Rebuilding a small binder against an ABC transporter protein, one candidate at a time

Our target is an ABC transporter ATP-binding protein from Bacillota, and the sequence shown may be one domain of it.

Target sequence: MSDVIIKTNGLTKDYGKGRGIFDINLEVHKGEVFGFVGTNGSGKTTTIRNMMGFIRPDSGSSTIDGLDSWKSSADIMKNVSYVPGEIAFPALKTGTEFLKSQAKYLGVTDFKYMNHIIELLQLDPTANLKRMSKGMKQKTAIVAALMGEKQILVLDVNWGNSFGGASSI

Starting binder, 66 residues: MKRRYVKREIYYDEDEDQYYVVPHYYEEDDDGDEIEVQTDPLLIPIDPEDAEQLIDEDDNTTFYVV

Modelled complex:
Amino acid sequence: MSDVIIKTNGLTKDYGKGRGIFDINLEVHKGEVFGFVGTNGSGKTTTIRNMMGFIRPDSGSSTIDGLDSWKSSADIMKNVSYVPGEIAFPALKTGTEFLKSQAKYLGVTDFKYMNHIIELLQLDPTANLKRMSKGMKQKTAIVAALMGEKQILVLDVNWGNSFGGASSI
Amino acid sequence: MKRRYVKREIYYDEDEDQYYVVPHYYEEDDDGDEIEVQTDPLLIPIDPEDAEQLIDEDDNTTFYVV
Repeated sequence: MSDVIIKTNGLTKDYGKGRGIFDINLEVHKGEVFGFVGTNGSGKTTTIRNMMGFIRPDSGSSTIDGLDSWKSSADIMKNVSYVPGEIAFPALKTGTEFLKSQAKYLGVTDFKYMNHIIELLQLDPTANLKRMSKGMKQKTAIVAALMGEKQILVLDVNWGNSFGGASSI
Repeated sequence: MKRRYVKREIYYDEDEDQYYVVPHYYEEDDDGDEIEVQTDPLLIPIDPEDAEQLIDEDDNTTFYVV
């Protein structure tokens, strides 16, 4: 009888030469704020990528809400929002175009909440995506992650960068 | 309950020397009709070793150079 929402068991991805993650065992509980900040950055990102089902581990497992991260990633993403450490947008021109595309995917038709987040973060979403600063890119991704009001939020925070951007919230 | 699954695209950006994975999520109804439920997702940076593994080993992965 457990309220664990994210769990890894022996999660291992070996890239050779000491690179990778090895025997990662963690649990995140409902209502808990969990962040990967100020630790082994390459291990942090690799762990999160496995948890999101973007890549496959060598051994071990990862689950979110009891669903296997690799096999069931499409079902997992119904309840999870994710902000990457490095933001790479699709071939769209402006933040507005990106956010509209994400709103369509998420079924968001009332933009009051999204617009409130944009104002709170002091984001100009009309800016060209290629000319956005790293902080503006992060803010844009955060708006997309929050507008769908998902139950689980996973942030891949790179210590020097993401906290600088996030502190303006 | 509708079934969901993923198909993955791998992109290699020669100028940045960077691989990306793009998961595309699909939803299938009880009649087997398929609808892609996301367009224009973020591109997720991945290591070359992961890109090679997905290209070689995952039947649902397609590779592009851009």

Every structure here, and every gain, loss or tie in binding, is a computed estimate rather than a measurement.

We begin with the starting binder as the parent. D40P/L42F/I55L versus the parent, predicted binding: a tie, so the parent stays. In the parent, the binder's Asp40 sits in a loop against the target's Pro90, Leu92 and Ser101, with hydrogen bonds to Ser101 and Gln102. Pro40 gives those up and touches the target's Phe54. Next door, binder Leu42 lies against target Pro84, Phe89 and Phe98, and the larger Phe42 also reaches Ile87 and Ala141. Residue 55, on the binder's helix, has no steady contact either way. Perhaps the added aromatic surface offsets the lost polar contacts, but the trio cannot tell us.

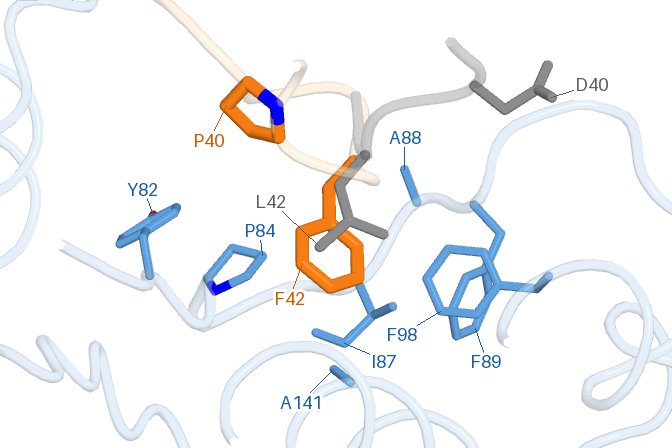
Close-up of D40P and L42F, with the old side chains in gray, the new ones in orange, and target residues including Pro84, Ile87, Phe89 and Phe98 in blue. The close-ups each come from a single predicted structure, whose polar contacts are dashed; some don't hold up in repeat predictions, and the text doesn't count them.

The complex between the target and the L43M/D58E candidate is predicted to bind more tightly than the parent, and this candidate becomes the new parent. Binder residue 43 is on a strand that pairs with the target's Ala88 through backbone hydrogen bonds. Met43 keeps that pairing, though its side chain loses Leu43's packing against Ala88 and Pro90. In a loop after the helix, Asp58 only grazes target Trp70, whereas Glu58 lies against it and forms a salt bridge with Arg56. A likely reason for the gain is the longer acidic side chain, but the two substitutions arrive together.

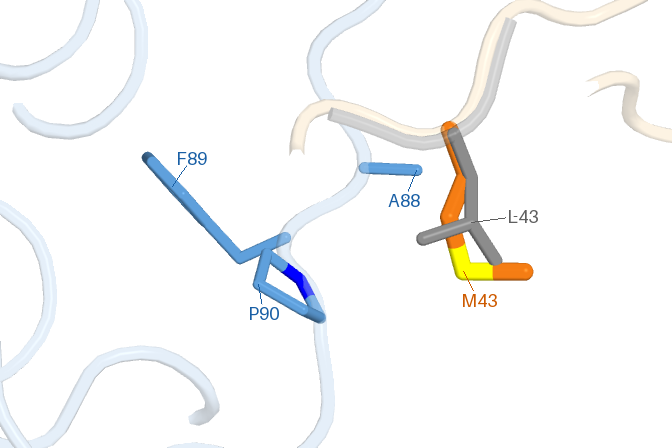
Close-up of L43M beside the target's Ala88, Phe89 and Pro90.

If we introduce Y5E/Q53W, what we see is looser predicted binding, and the parent is kept. Binder residue 5, on the first strand, merely brushes the target's Ala74 before and after. On the helix, Gln53 has a hydrogen bond to target Lys13. Trp53 abandons it and lies against Arg56 and Trp70 instead. Meanwhile the binder's Leu54 loses its own contact with Trp70, and Glu57 loses a salt bridge with Arg56. My inference is that the bulky tryptophan crowds out its neighbors.

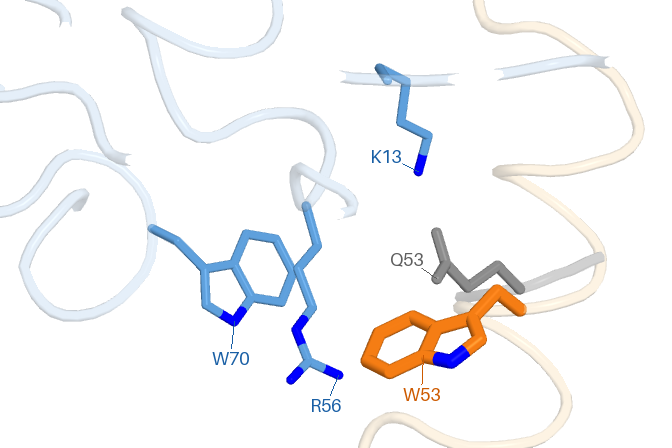
Close-up of Q53W with the target's Lys13, Arg56 and Trp70.

It is through R4K/E36R/D50S that the binder is next modified, and its predicted affinity for the target falls; the parent stands. On the first strand, Lys4 gains a salt bridge with target Asp75 but loses Arg4's packing on Ala74 and its hydrogen bond to that residue's backbone. Glu36 rests on target Tyr105, and Arg36 has no steady contact. On the helix, Asp50 pairs with Lys13 and hydrogen-bonds to Tyr15, while Ser50 retains only Ile55. Losing the negative charge facing Lys13 is a plausible cause, though not an isolated one.

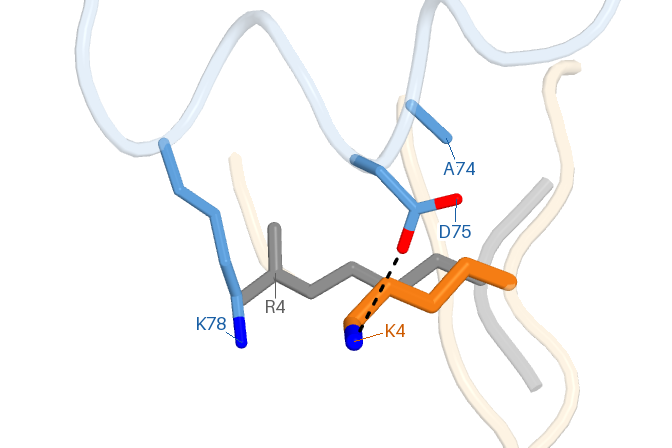
Close-up of R4K near the target's Ala74, Asp75 and Lys78.

Y25F/D40Q/I46M versus the parent, predicted binding: advantage to the parent, which we keep. Binder Tyr25, on the second strand, packs against target Ser73, Ala74 and Met77; Phe25 no longer holds Ser73. In this parent, Asp40 just grazes Phe54 and Tyr82, and Gln40 finds nothing steady. Ile46, in a loop, sits on target Ile55, where Met46 makes only glancing contact. Contact thins a little at each site, which may add up, but no single substitution can be blamed.

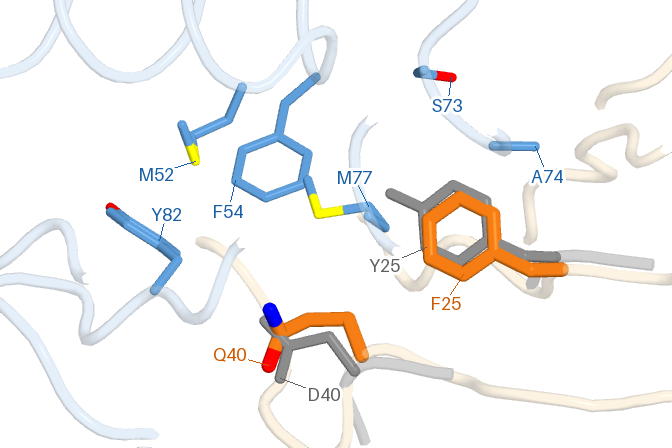
Close-up of Y25F and D40Q, with target residues including Phe54, Ser73, Ala74, Met77 and Tyr82.

The complex between the target and the P45D/Q53D candidate is predicted to bind less tightly than the parent, so nothing is carried forward. This one looks odd on paper. Asp45 keeps the strand's backbone hydrogen bond to target Arg49 and adds a salt bridge to it, and Asp53 turns Gln53's hydrogen bond with Lys13 into a salt bridge. Yet the binder's Asp47 loses its own salt bridge with Arg49, and Pro41 leaves Phe98 and Gln102. Perhaps one acid at Arg49 merely replaces another; the contacts do not fully explain the loss.

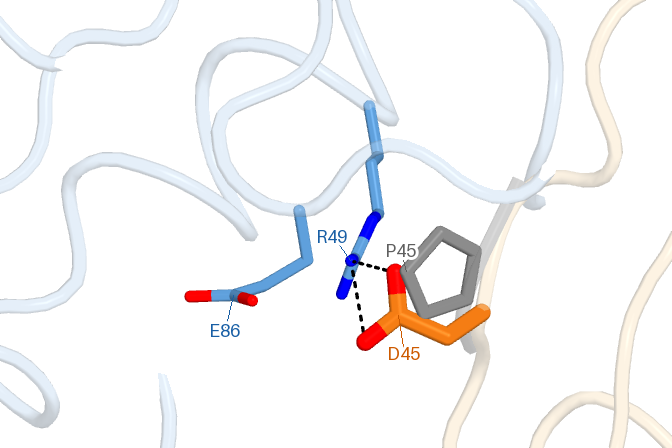
Close-up of P45D with the target's Arg49 and Glu86.

If we introduce P45N/E49M/E57Y, what we see is steady predicted binding, and the parent remains. Asn45 preserves the backbone hydrogen bond to target Arg49 and adds one to Glu86. On the helix, Met49 still packs on Tyr15 but gives up Glu49's salt bridge with Arg19, and Tyr57 gives up Glu57's salt bridge with Arg56. The new polar contact at Glu86 may compensate for the lost charge pairs, though this mixture cannot prove it.

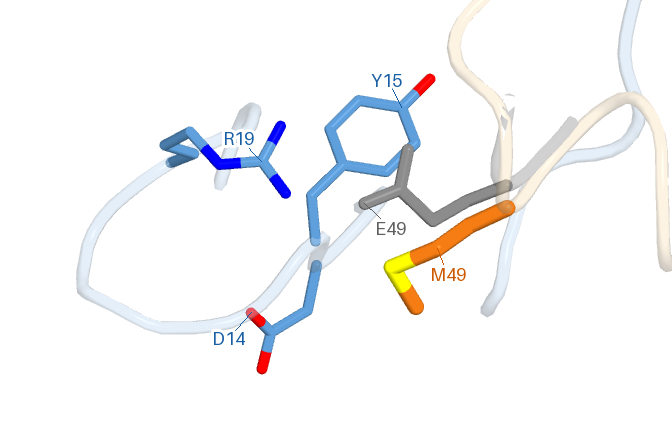
Close-up of E49M near the target's Asp14, Tyr15 and Arg19.

It is through E49N/E58M that the binder is modified, and its predicted affinity for the target falls, leaving the parent in place. Asn49 stays on target Tyr15 but, like Met49 before it, loses the salt bridge with Arg19. Met58 stays on Trp70 but loses Glu58's salt bridge with Arg56. Since E49M sat within a tie, losing the Arg19 pair need not be costly by itself. The missing charge at 58 may matter more, but that remains an inference from a pair.

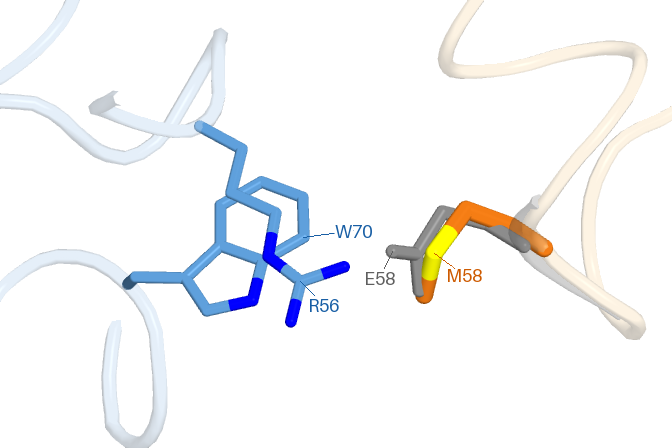
Close-up of E58M with the target's Arg56 and Trp70.

V37L/T39P versus the parent, predicted binding: advantage to the candidate, which becomes the new parent. Both residues lie on the binder's third strand. Val37 only skims target Tyr105, while Leu37 packs against Met77. Pro39 keeps Thr39's place on Tyr105 and gains a backbone hydrogen bond to Gln102. Between them, the binder's Gln38 also picks up Tyr105 and Gln102, although Pro41 loses Phe98 and Gln102. The larger leucine filling space at Met77 is a reasonable explanation, with T39P's share unresolved.

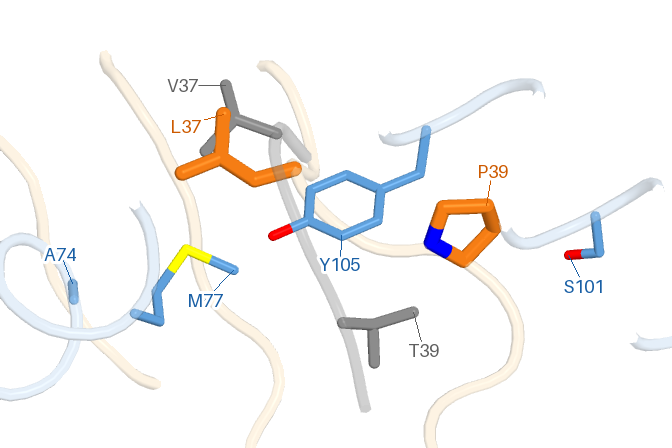
Close-up of V37L and T39P, the old binder laid onto the new pose, with the target's Ala74, Met77, Ser101 and Tyr105.

The complex between the target and the R4Q/Y5Q candidate is predicted to bind less tightly than the parent, and the parent is retained. Arg4 now has a salt bridge with target Asp75 and packs along Ala74, Asp75 and Lys78, despite sharing Lys78's positive charge. Gln4 keeps Ala74 and a hydrogen bond to Asp75, but a neutral side chain cannot supply the salt bridge, which may account for the drop. Residue 5 goes from a faint touch on Ala74 to none.

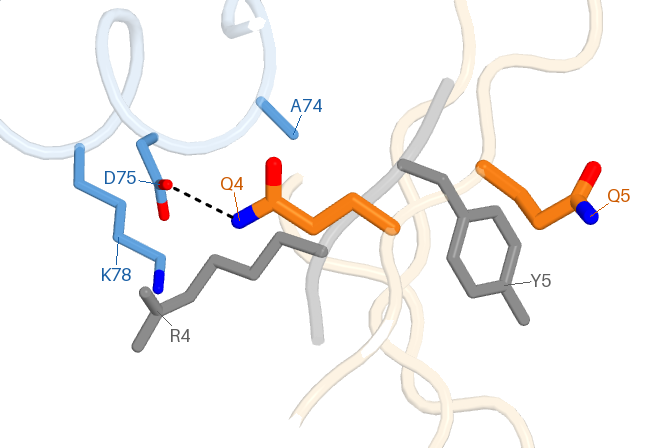
Close-up of R4Q and Y5Q beside the target's Ala74, Asp75 and Lys78.

If we introduce Q38G/D40F/V66I, what we see is tighter predicted binding, and this candidate becomes the new parent. Gly38 gives up Gln38's hydrogen bond to target Gln102 and nearly all contact with Tyr105. Asp40, which in this parent sits by Pro90, Leu92 and Ser101, gives way to Phe40, which packs against Phe54, Met77 and Tyr82. Residue 66, at the chain's end, touches nothing steadily in either version. An aromatic side chain suits that largely hydrophobic patch, so Phe40 is the likely contributor, though it is not tested alone.

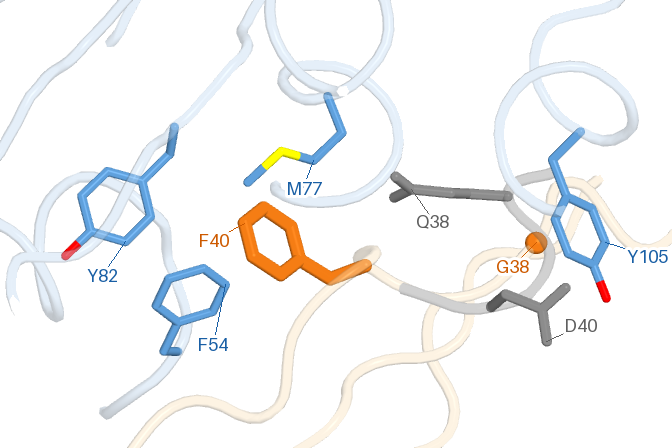
Close-up of Q38G and D40F, the old binder laid onto the new pose, with the target's Phe54, Met77, Tyr82 and Tyr105.

It is through Y25F/F40L that the binder is modified, and its predicted affinity for the target falls a long way; the parent holds. Phe25 keeps Tyr25's packing on target Ser73, Ala74 and Met77, losing only the hydroxyl. Leu40 leaves Phe54, Met77 and Tyr82 for Phe98, Gln102 and Tyr105, with a backbone hydrogen bond to Gln102. I suspect the smaller, non-aromatic leucine anchors this loop less well, but the size of the drop cannot be pinned on either substitution.

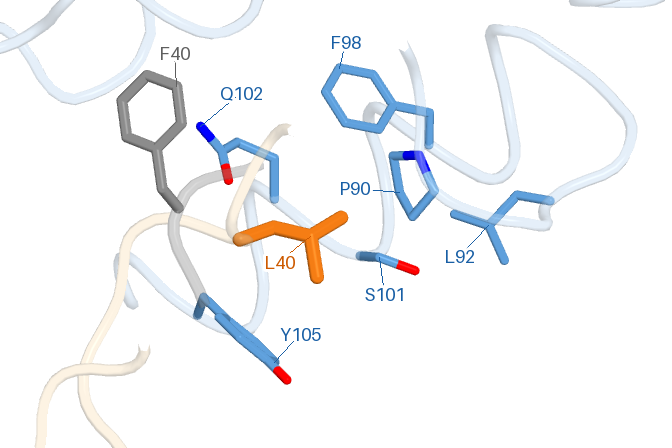
Close-up of F40L, the old binder laid onto the new pose, with target residues including Pro90, Phe98, Gln102 and Tyr105.

R8K/E36Y versus the parent, predicted binding: a tie, and the parent stays. On the first strand, Arg8 lies against target Trp70. Lys8 turns instead to Phe54, and its side chain hydrogen-bonds to the backbone of Gly53. On the third strand, Glu36 hardly meets Tyr105, whereas Tyr36 packs on it. One set of contacts seems to stand in for another, with no net gain.

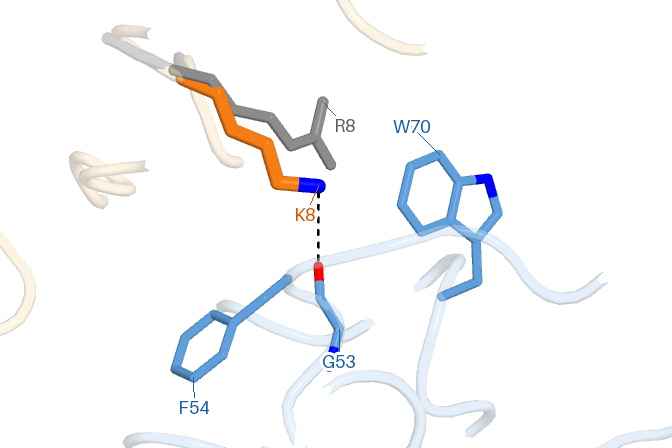
Close-up of R8K with the target's Gly53, Phe54 and Trp70.

The complex between the target and the D50N/L54Y candidate is predicted to bind far less tightly than the parent, which we keep. On the helix, Asn50 preserves Asp50's hydrogen bond to target Tyr15 and its packing, but not the salt bridge with Lys13. Tyr54 stays on Trp70 and adds hydrogen bonds to the backbone of Phe54 and Ile55. Elsewhere, binder Phe40 slips off Met77, and Ile44 leaves Tyr82 and Pro84. The lost charge at residue 50 is a plausible factor, as it was with serine, but the larger Tyr54 may also disturb the fit.

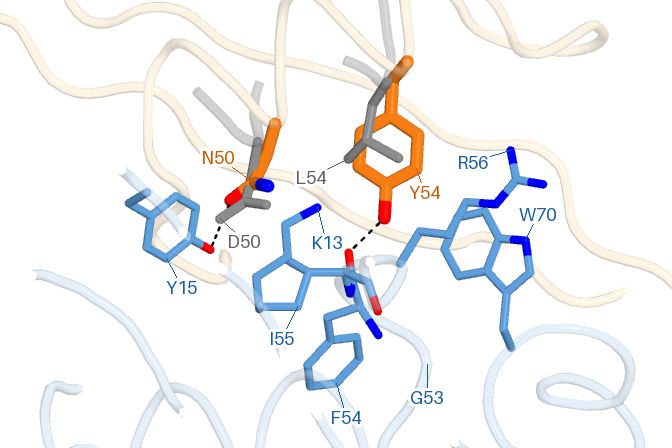
Close-up of D50N and L54Y, with target residues including Lys13, Tyr15, Phe54, Ile55 and Trp70.

If we introduce F40L/I44N, what we see is looser predicted binding, and the parent is unchanged. Leu40 this time stays on target Phe54 but loses Met77 and Tyr82. Ile44, on the fourth strand, packs against Phe54, Tyr82 and Pro84, and Asn44 holds only Phe54. Less hydrophobic surface at both positions is the simplest reading, with the blame shared.

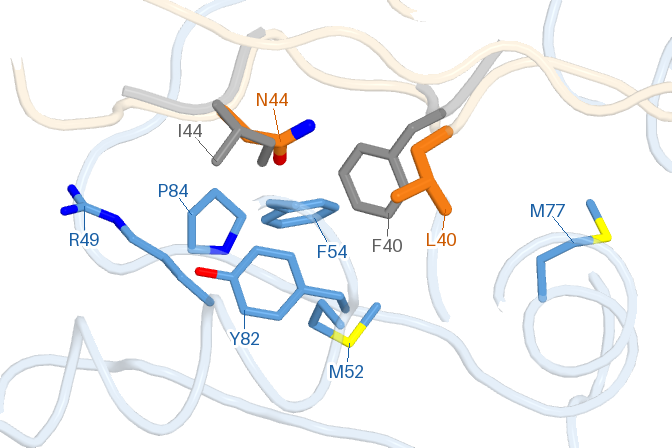
Close-up of F40L and I44N, with target residues including Phe54, Met77, Tyr82 and Pro84.

It is through R8K/E28K/E36Y that the binder is modified, and its predicted affinity for the target holds steady; the parent stays. Lys8 again exchanges target Trp70 for Phe54 and the backbone of Gly53, and Tyr36 again packs on Tyr105. The addition is E28K on the second strand, where neither side chain has a steady contact. That would fit its having little effect.

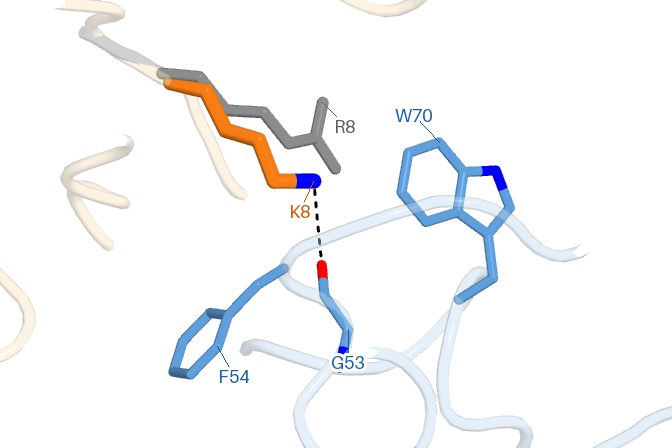
Close-up of R8K from the R8K/E28K/E36Y candidate, with the target's Gly53, Phe54 and Trp70.

R8K/D47E versus the parent, predicted binding: a tie, so again the parent stays. Lys8 hydrogen-bonds to the backbone of target Gly53 and leaves Trp70. In the loop before the helix, Asp47 barely meets Tyr15 and Arg49, while the longer Glu47 packs on Tyr15 and forms a salt bridge with Arg19. Binder Phe40, however, loses Met77, which may cancel the benefit.

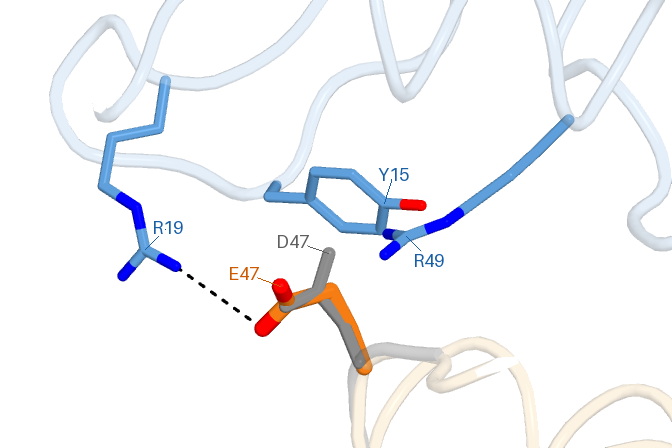
Close-up of D47E with the target's Tyr15, Arg19 and Arg49.

That was the last candidate. The overall best is the parent we have held since Q38G/D40F/V66I, which also carries L43M/D58E and V37L/T39P. It is predicted to bind far better than the starting binder, and the model is confident in its interface.

Final binder: MKRRYVKREIYYDEDEDQYYVVPHYYEEDDDGDEIELGPFPLMIPIDPEDAEQLIDEEDNTTFYVI

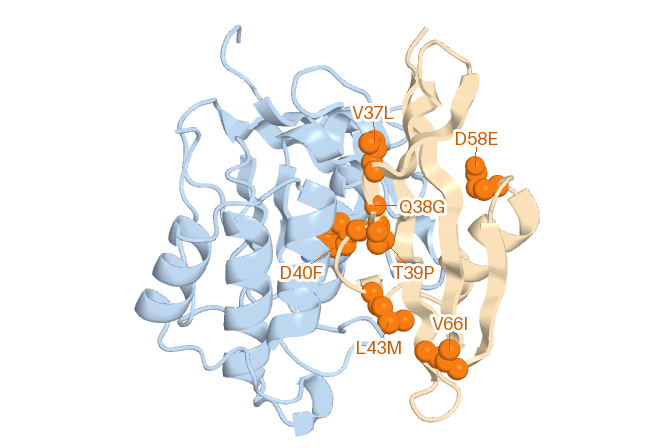
The whole final complex, with the target in pale blue, the binder in pale orange, and the side chains that differ from the start as orange spheres.

So what does this target want from a binder? The predictions favor a hydrophobic center: an aromatic at 40 against target Phe54, Met77 and Tyr82, with Ile44 beside it. Leucine at 40 appears only in losing pairs, and asparagine at 44 in one. Position 42 wants a hydrophobic side chain, and either leucine or phenylalanine seems acceptable. Met43 keeps the strand pairing with Ala88. Tyr25 is the safer choice, since phenylalanine there appears only in losing combinations.

Around that center, charge matters. The predictions favor Asp50 facing target Lys13, Glu58 reaching Arg56, and Arg4 beside Asp75; the replacements tried at 50 and 4 all fall in losing combinations, as does methionine at 58. Gln53 is best left alone, because both tryptophan and aspartate come with losses. Positions 8 and 36 are more forgiving: lysine at 8 and tyrosine at 36 appear in ties, though arginine at 36 sits in a loss. What to avoid, then, is neutralizing the acids at 50 and 58, shrinking the aromatic at 40, or putting a polar side chain at 44. Most of these substitutions traveled in company, so treat each lesson as a strong hint to be tested singly.